Substitutions in a minibinder against a HutD-family protein

The target is a HutD-family protein from Rhodanobacteraceae, possibly a single domain of it.

Target sequence: MSAGPIPVDAWPGGPATSAGEALHPLFGTVTGEPPQGTDDWHWQLALHTLAAGAELPTGPAEPGQITPLDAPLQLHQHDGHSRALLRLQVARGPFTGRALAAEATRVVSLRIREGVAAELIARPLQGPMLLPTGARWMAWLLAGRAEVQWGDTRWPLPVDRPMWLPDDNARRLRIDGGGEVLLLKIDARGVDPLTLDTLG

Starting binder, 79 residues: GYYEYEYDKDMSLGPFAFMFLDYLIEAEGIDENDILYIAARKTDDGVYFIVSFKDNGDYKQRLYYFDFEKRRFELLAEQ

Predicted complex (target, then binder):
Amino acid sequence: MSAGPIPVDAWPGGPATSAGEALHPLFGTVTGEPPQGTDDWHWQLALHTLAAGAELPTGPAEPGQITPLDAPLQLHQHDGHSRALLRLQVARGPFTGRALAAEATRVVSLRIREGVAAELIARPLQGPMLLPTGARWMAWLLAGRAEVQWGDTRWPLPVDRPMWLPDDNARRLRIDGGGEVLLLKIDARGVDPLTLDTLG
Amino acid sequence: GYYEYEYDKDMSLGPFAFMFLDYLIEAEGIDENDILYIAARKTDDGVYFIVSFKDNGDYKQRLYYFDFEKRRFELLAEQ
Repeated sequence: MSAGPIPVDAWPGGPATSAGEALHPLFGTVTGEPPQGTDDWHWQLALHTLAAGAELPTGPAEPGQITPLDAPLQLHQHDGHSRALLRLQVARGPFTGRALAAEATRVVSLRIREGVAAELIARPLQGPMLLPTGARWMAWLLAGRAEVQWGDTRWPLPVDRPMWLPDDNARRLRIDGGGEVLLLKIDARGVDPLTLDTLG
Repeated sequence: GYYEYEYDKDMSLGPFAFMFLDYLIEAEGIDENDILYIAARKTDDGVYFIVSFKDNGDYKQRLYYFDFEKRRFELLAEQ
């Protein structure tokens, strides 16, 4: 029997942030265990609060995914191309350029190391979403009202509080309700599924 | 291919989403591990489905419709 959703907390031993930050940078592994060293993380999720005119700080070579939560970003490629990334649209790396906030906005970023499969998902929630098995899930209900469902069991999601969803690969999770949701999907490393079965 | 499905019009959207998932795996050959999510919205005449998935490293979305009268899944759009 799976326990219900668990609030996202700072990782033990992770960097402390100043009071008033909405979300600490999170580091993790494919198993969901906290990293054991400075080079032991596989993914990093962060919330950036950008003032008007600020640029999103990005690592130069790492694949990444970003989505603005408020005002759009302007994405400038190093080849001169430019496009708008609208609220809750996800841009997926690798990034070769810069992201500029013309107006103040919060931005969620996901950094992943080579060989790691994780996806940032942001969208309106209008009725049920079915989440596939084989992954670990974080859900952040940005607005509205929703619940997580597993079989006949239901757990409400608090608004504006990131939650780890139940980690039971035996059944698929559903999120049902209305509003706006941001999800983090963390797959096993991008290895052959047969290899994963033999580790079992 | 297209499949005819047994269904109850009064089914909640959860079972429709599972039925669609089976269709994606069996008829479309999409690996569940490549699926990001499935979303469903019921109408009087059928159910709309969105699937978000990876195809050889590309992120794609498809819109399908299950017409209660035709009893088949039909691809309406692909991004």

All structures and binding changes here are computed predictions, and none has been checked by measurement.

1. Y59->F. The starting binder is the first template. Its Y59, in strand 3, rests against target R92 and E119 and hydrogen bonds to E119. With Y59->F, the binder is predicted to grip the target far worse, and no reliable bound structure emerges. Phenylalanine keeps the ring and lacks only the hydroxyl, so the bond to E119 is probably what matters. The template keeps Y59.

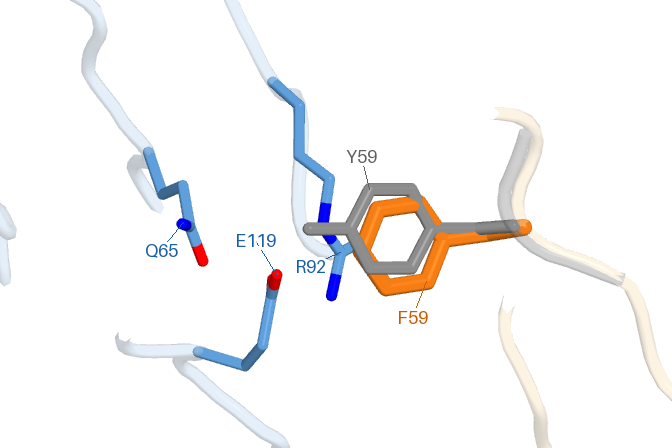
Y59->F beside target Q65, R92 and E119, with the old side chain gray, the new one orange and the target's residues blue. Dashes in these pictures mark polar contacts in a single prediction; a bond that most other predictions lack is treated as absent in the text.

2. E32->D. Binder loop residue E32 touches target P132, hydrogen bonds to the backbone of T133 and forms a salt bridge with R172. With E32->D in place, the binder appears in the model to fall far short of the template. Its position on the target becomes uncertain. Aspartate has the same charge but is one methylene shorter, which suggests that charge is of little use here without the reach.

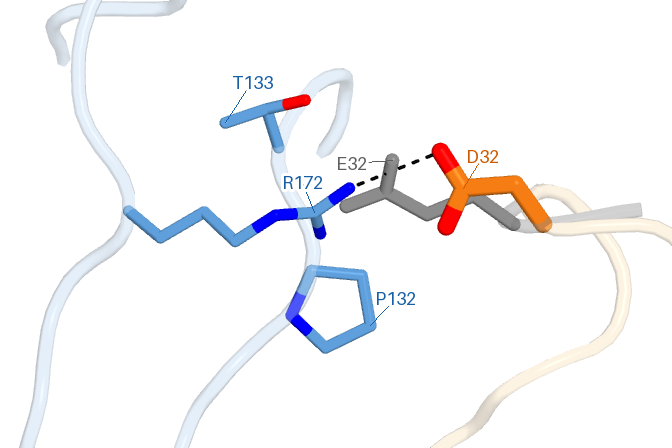
E32->D near target P132, T133 and R172.

3. E32->V. This replaces the same glutamate, which spans target P132, T133 and R172. Following E32->V, the binder is expected to bind much more weakly, and it cannot be placed with confidence. Valine is short and branched, with no polar tip, so it presumably cannot replace the bonds to T133 and R172. E32 stays.

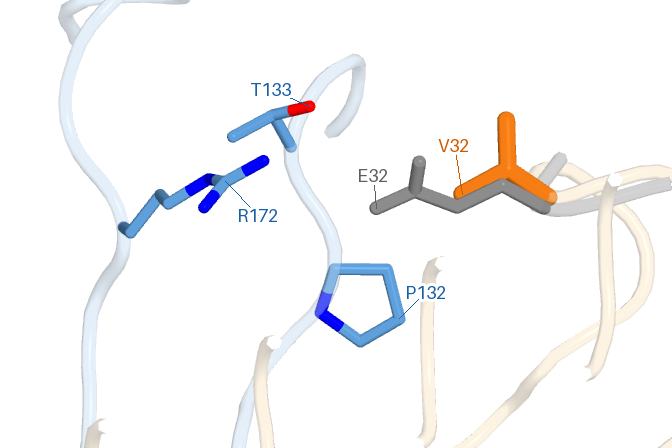
E32->V with target P132, T133 and R172.

4. A39->H. A39, in binder strand 1, only grazes target R123, P128 and M129. The prediction for A39->H is a large loss of affinity, with no dependable bound arrangement. There are no new contacts to judge by, but a rigid, polar ring may fit poorly beside a methionine and a proline. The substitution is dropped.

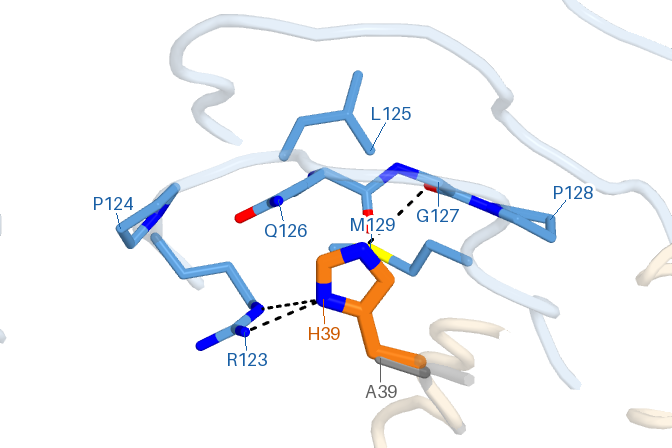
A39->H alongside the target stretch from R123 to M129.

5. L36->A. L36, at the start of binder strand 1, lies against target E119 and I121. The model suggests that L36->A severely hinders recognition of the target, and it gives no trustworthy complex. Cutting leucine back to a methyl group likely uncovers I121 and the aliphatic part of E119, giving up useful hydrophobic burial. L36 stays.

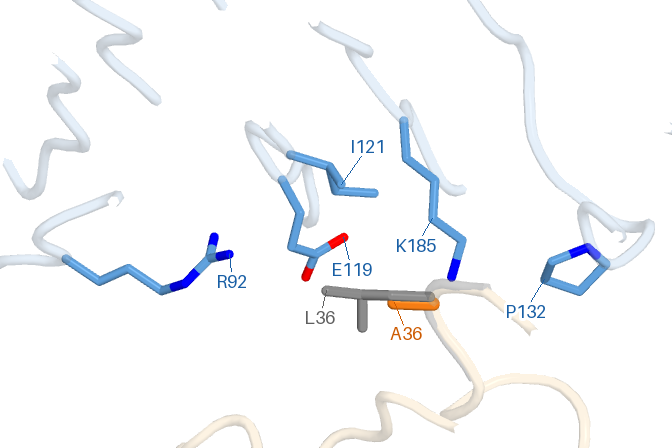
L36->A, laid onto the earlier design's pose, with target R92, E119, I121, P132 and K185.

6. E32->Q. Here the binder's E32, with its contacts to target P132, T133 and R172, becomes an amide. The sequence containing E32->Q is predicted to bind more loosely, though the drop is smaller than with aspartate or valine. Q32 hydrogen bonds to R172, but the salt bridge and the contacts with P132 and T133 are gone. Together, these variants suggest that length and a polar tip preserve part of the interaction, while the full effect also takes the negative charge. The template is unchanged.

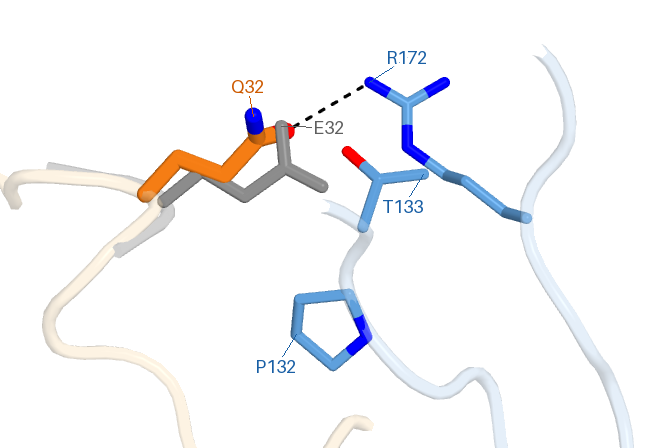
E32->Q next to target P132, T133 and R172.

7. F18->D. F18, on binder helix 1, leans on target L130 and R172. With F18->D, the modelled binder grips the target better. D18 gives up the contact with L130 and forms salt bridges with R172 and R174. A ring can lie against an arginine but cannot balance its charge, so a carboxylate seems the better partner for this basic patch. This variant becomes the template.

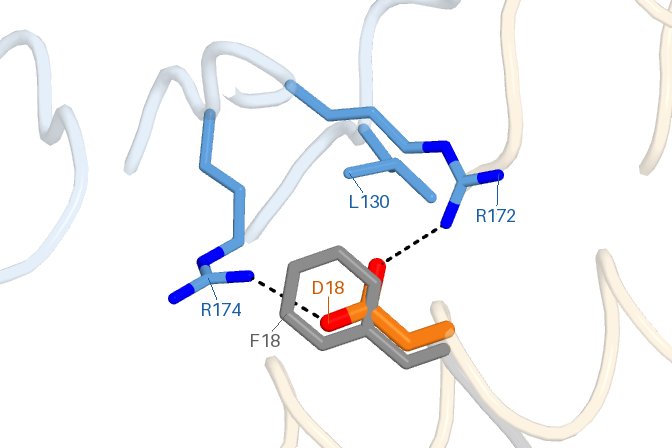
F18->D with target L130, R172 and R174.

8. Y37->D. Y37, in binder strand 1, covers target I121, R123 and M129 and hydrogen bonds to R123. With Y37->D in place, the binder is predicted to underperform the template badly, and no convincing bound structure is found. An acid could in principle pair with R123, but aspartate is probably too short and polar to cover the hydrophobic I121 and M129. Y37 stays.

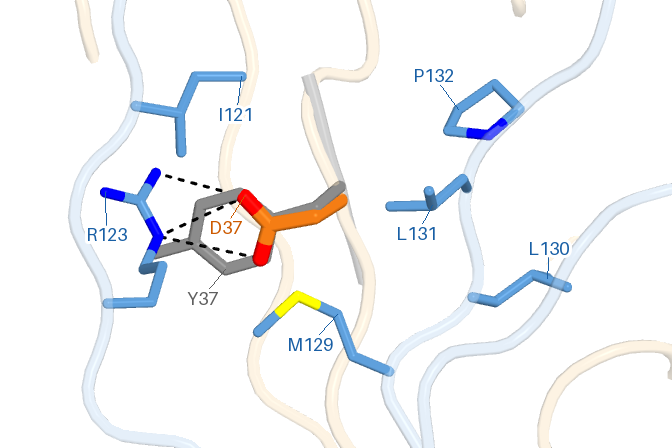
Y37->D among target I121, R123, M129 and their neighbors.

9. L36->I. The binder leucine that sits on target E119 and I121 is exchanged for its isomer. Following L36->I, predicted binding is weaker. I36 still touches both residues, but contacts shift in the preceding binder loop. E32 loses P132 and the T133 backbone, and the backbone hydrogen bond to target K185 passes from N33 to I35. Branching closer to the main chain may nudge the loop aside. Taken with the alanine variant, this suggests that both size and shape count, and L36 is kept.

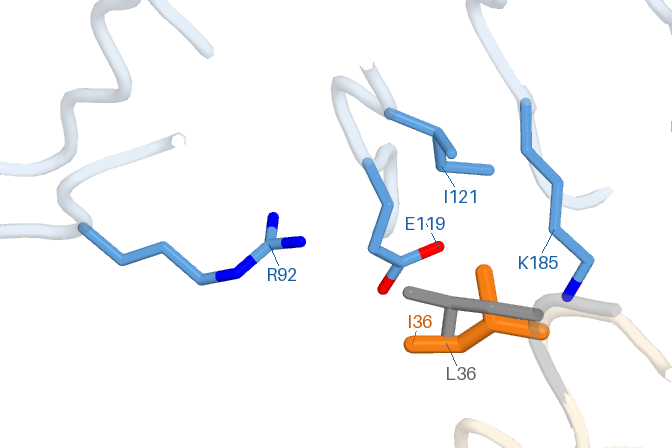
L36->I near target R92, E119, I121 and K185.

10. Y37->L. The binder's Y37 again provides the starting contacts, lying across target I121, R123 and M129 and bonding to R123. The computed effect of Y37->L is strongly affinity-reducing, with no well-defined complex. Leucine is hydrophobic, but it has neither the broad flat face nor the hydroxyl. Nonpolar character alone appears insufficient, so the template keeps its tyrosine.

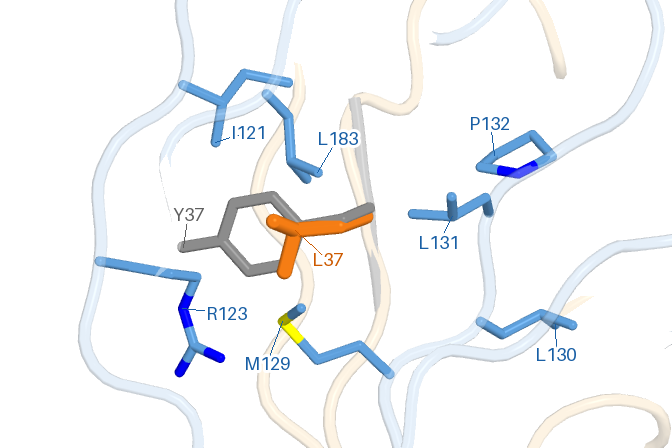
Y37->L with nearby target residues, including I121, R123 and M129.

11. A17->Q. A17, on binder helix 1, makes a simple contact with target L130. The model suggests that A17->Q enhances recognition of the target. Q17 lies along P128 and L130 and hydrogen bonds to the P128 backbone and to R174. The backbone of binder G14 also gains a hydrogen bond to R174. Glutamine probably suits this mixed surface because its methylenes provide packing while its amide can both donate and accept hydrogen bonds. Q17 joins D18 in the template.

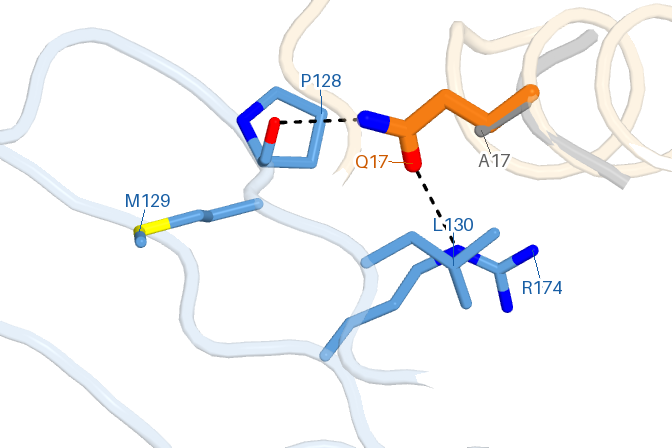
A17->Q beside target P128, M129, L130 and R174.

12. A39->L. In the current template, binder A39 only brushes target R123 and P128. The sequence containing A39->L is expected to bind more tightly. L39 reaches target M129, and elsewhere binder D22 gains a salt bridge with R172. Leucine likely fills spare room with a nonpolar surface that suits methionine. Histidine's result, though on an earlier template, suggests that bulk alone is not enough. L39 is carried forward.

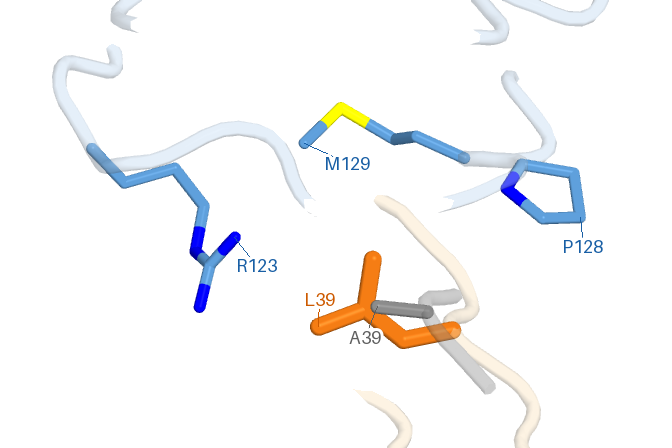
A39->L with target R123, P128 and M129.

13. Q17->Y. Binder Q17 rests on target P128 and L130 and bonds to the P128 backbone and R174. With Q17->Y, the predicted grip on the target is far worse. Y17 keeps the packing and the bond to P128, but now only leans on R174. Binder G14 and D18 lose their bonds to that arginine too, and L21 loses contact with target L130. The ring probably crowds R174 and upsets the helix's network, which the slimmer glutamine supports. Q17 stays.

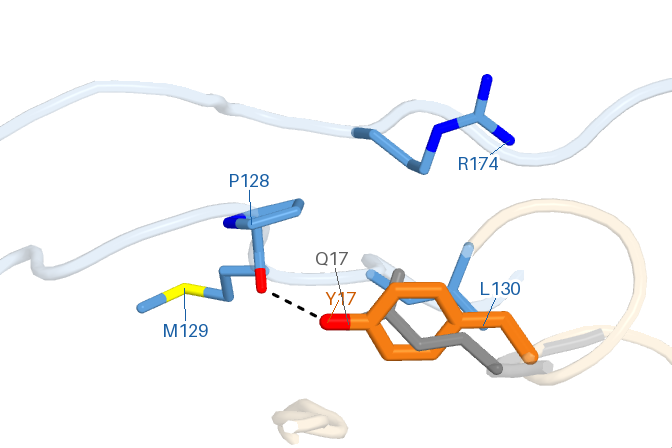
Q17->Y near target P128, M129, L130 and R174.

14. I35->V. I35, in the binder loop before strand 1, touches target P132. With I35->V in place, the binder appears to match the template in predicted binding. V35 still meets P132, and binder N33 picks up a hydrogen bond to target D187 with no evident benefit. Isoleucine's extra carbon seems dispensable, but with nothing gained the template retains I35.

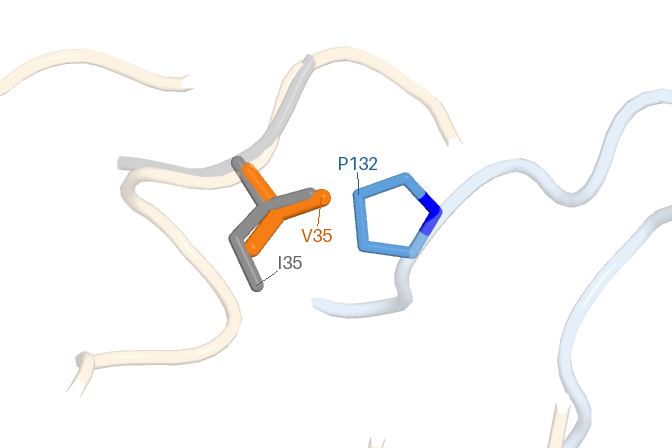
I35->V beside target P132.

15. N33->Y. Binder loop residue N33 contacts target D187 and R189, and its backbone hydrogen bonds to K185. Following N33->Y, the binder is predicted to bind about as strongly as before. Y33 lies against G134 and R189, leaving D187 but keeping the bond to K185. A main-chain bond needs no particular side chain, which may explain the tolerance. N33 is retained.

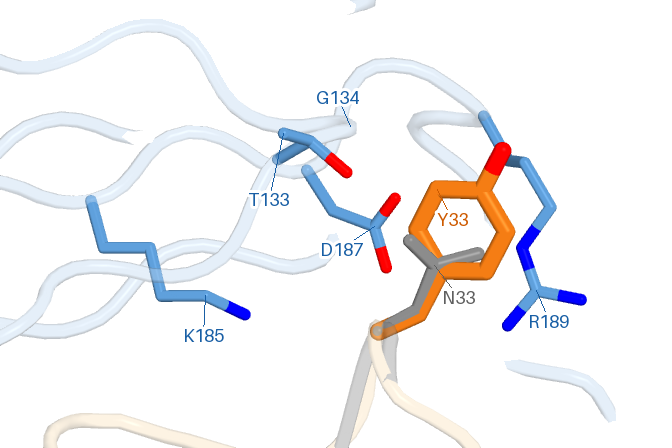
N33->Y with target T133, G134, K185, D187 and R189.

16. I50->L. I50, in binder strand 2, has no lasting contact with the target. I50->L is computed to be roughly affinity-neutral. L50 makes no lasting contact either, so this conservative exchange presumably leaves the binding face as it was. The template keeps I50.

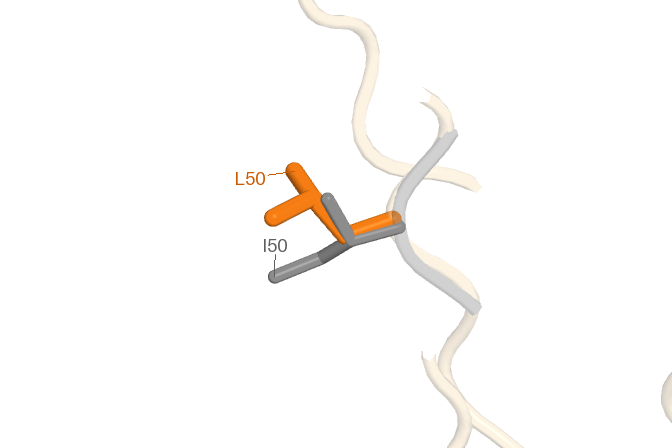
I50->L, with no target residue close enough to be drawn.

17. D18->F. Binder D18 forms salt bridges with target R172 and R174, and this substitution restores the original residue in a template that now has Q17 and L39. The model suggests that D18->F hinders recognition of the target. F18 returns to L130 and R172, but its position's salt bridges are lost, as are the bonds from binder G14 to R174 and D22 to R172. The acid is favored in both backgrounds, perhaps partly because it holds the arginines where other binder groups can reach them. D18 stays.

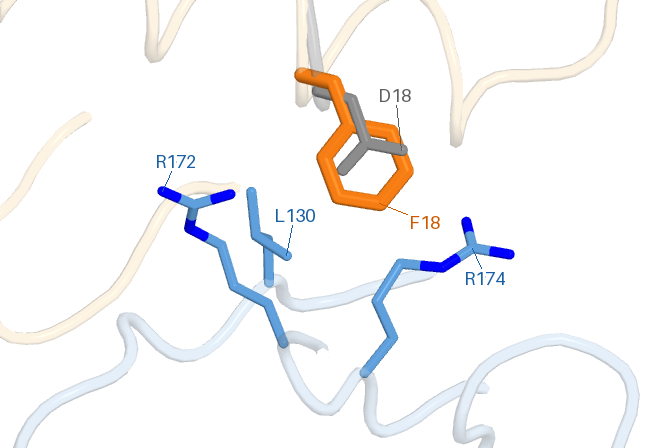
D18->F next to target L130, R172 and R174.

18. Y37->K. Binder Y37 still spans target I121, R123 and M129, with its hydrogen bond to R123. The sequence containing Y37->K is predicted to bind far more loosely, and its placement on the target is unresolved. Lysine would bring a positive charge near R123. However, acidic and nonpolar replacements fare badly too, so the likelier shared cause is loss of the tyrosine ring and hydroxyl. These variants do not separate the two features. Y37 is kept.

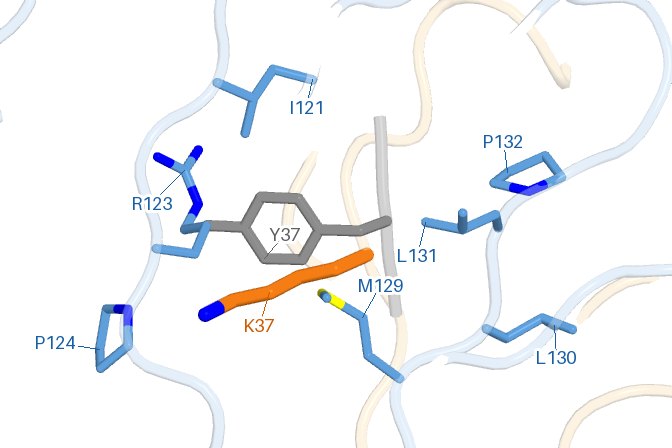
Y37->K among target I121, R123, M129 and surrounding residues.

The best design overall is variant 12, which carries A17->Q, F18->D and A39->L. It is predicted to bind far better than the starting binder, and its interface is modelled with confidence.

Final binder: GYYEYEYDKDMSLGPFQDMFLDYLIEAEGIDENDILYILARKTDDGVYFIVSFKDNGDYKQRLYYFDFEKRRFELLAEQ

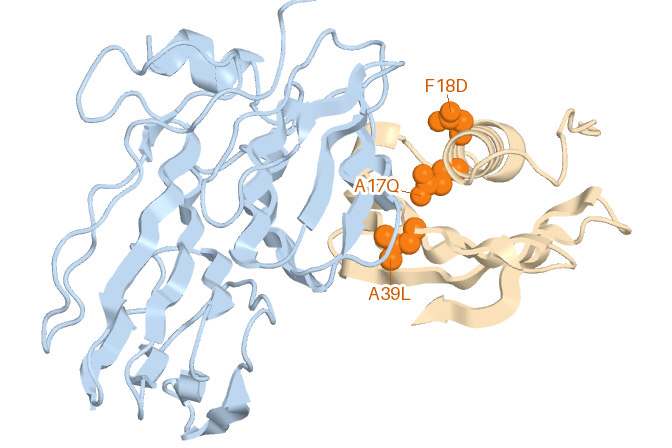
The whole final complex, with the target pale blue, the binder pale orange and the side chains that differ from the start shown as orange spheres.

The predictions favor a binder that pairs a strand with the target, as the backbone of binder I38 does with target L130, and covers the adjacent surface with well-fitted side chains. On the binder, that means leucine at 36 against target I121, tyrosine at 37 across I121, R123 and M129, and leucine at 39 against M129. Binder position 59 should keep its tyrosine hydroxyl for target E119, which also forms a salt bridge with binder K54.

Around target R172 and R174, the predictions favor acidic and polar partners from helix 1: aspartate at binder position 18, supported by D22, and glutamine at 17 to link P128 with R174. In the binder loop, position 32 does best with a full-length glutamate beside target P132 and T133. Binder positions 33, 35 and 50 each tolerate the one alternative tried.

The changes to avoid, on these predictions, are tyrosine at 17, phenylalanine at 18 or 59, a shorter or uncharged residue at 32, a smaller or beta-branched one at 36, histidine at 39, and giving up the tyrosine at 37. Even conservative substitutions can be costly where this target seems to depend on a side chain's exact reach, branching or hydroxyl.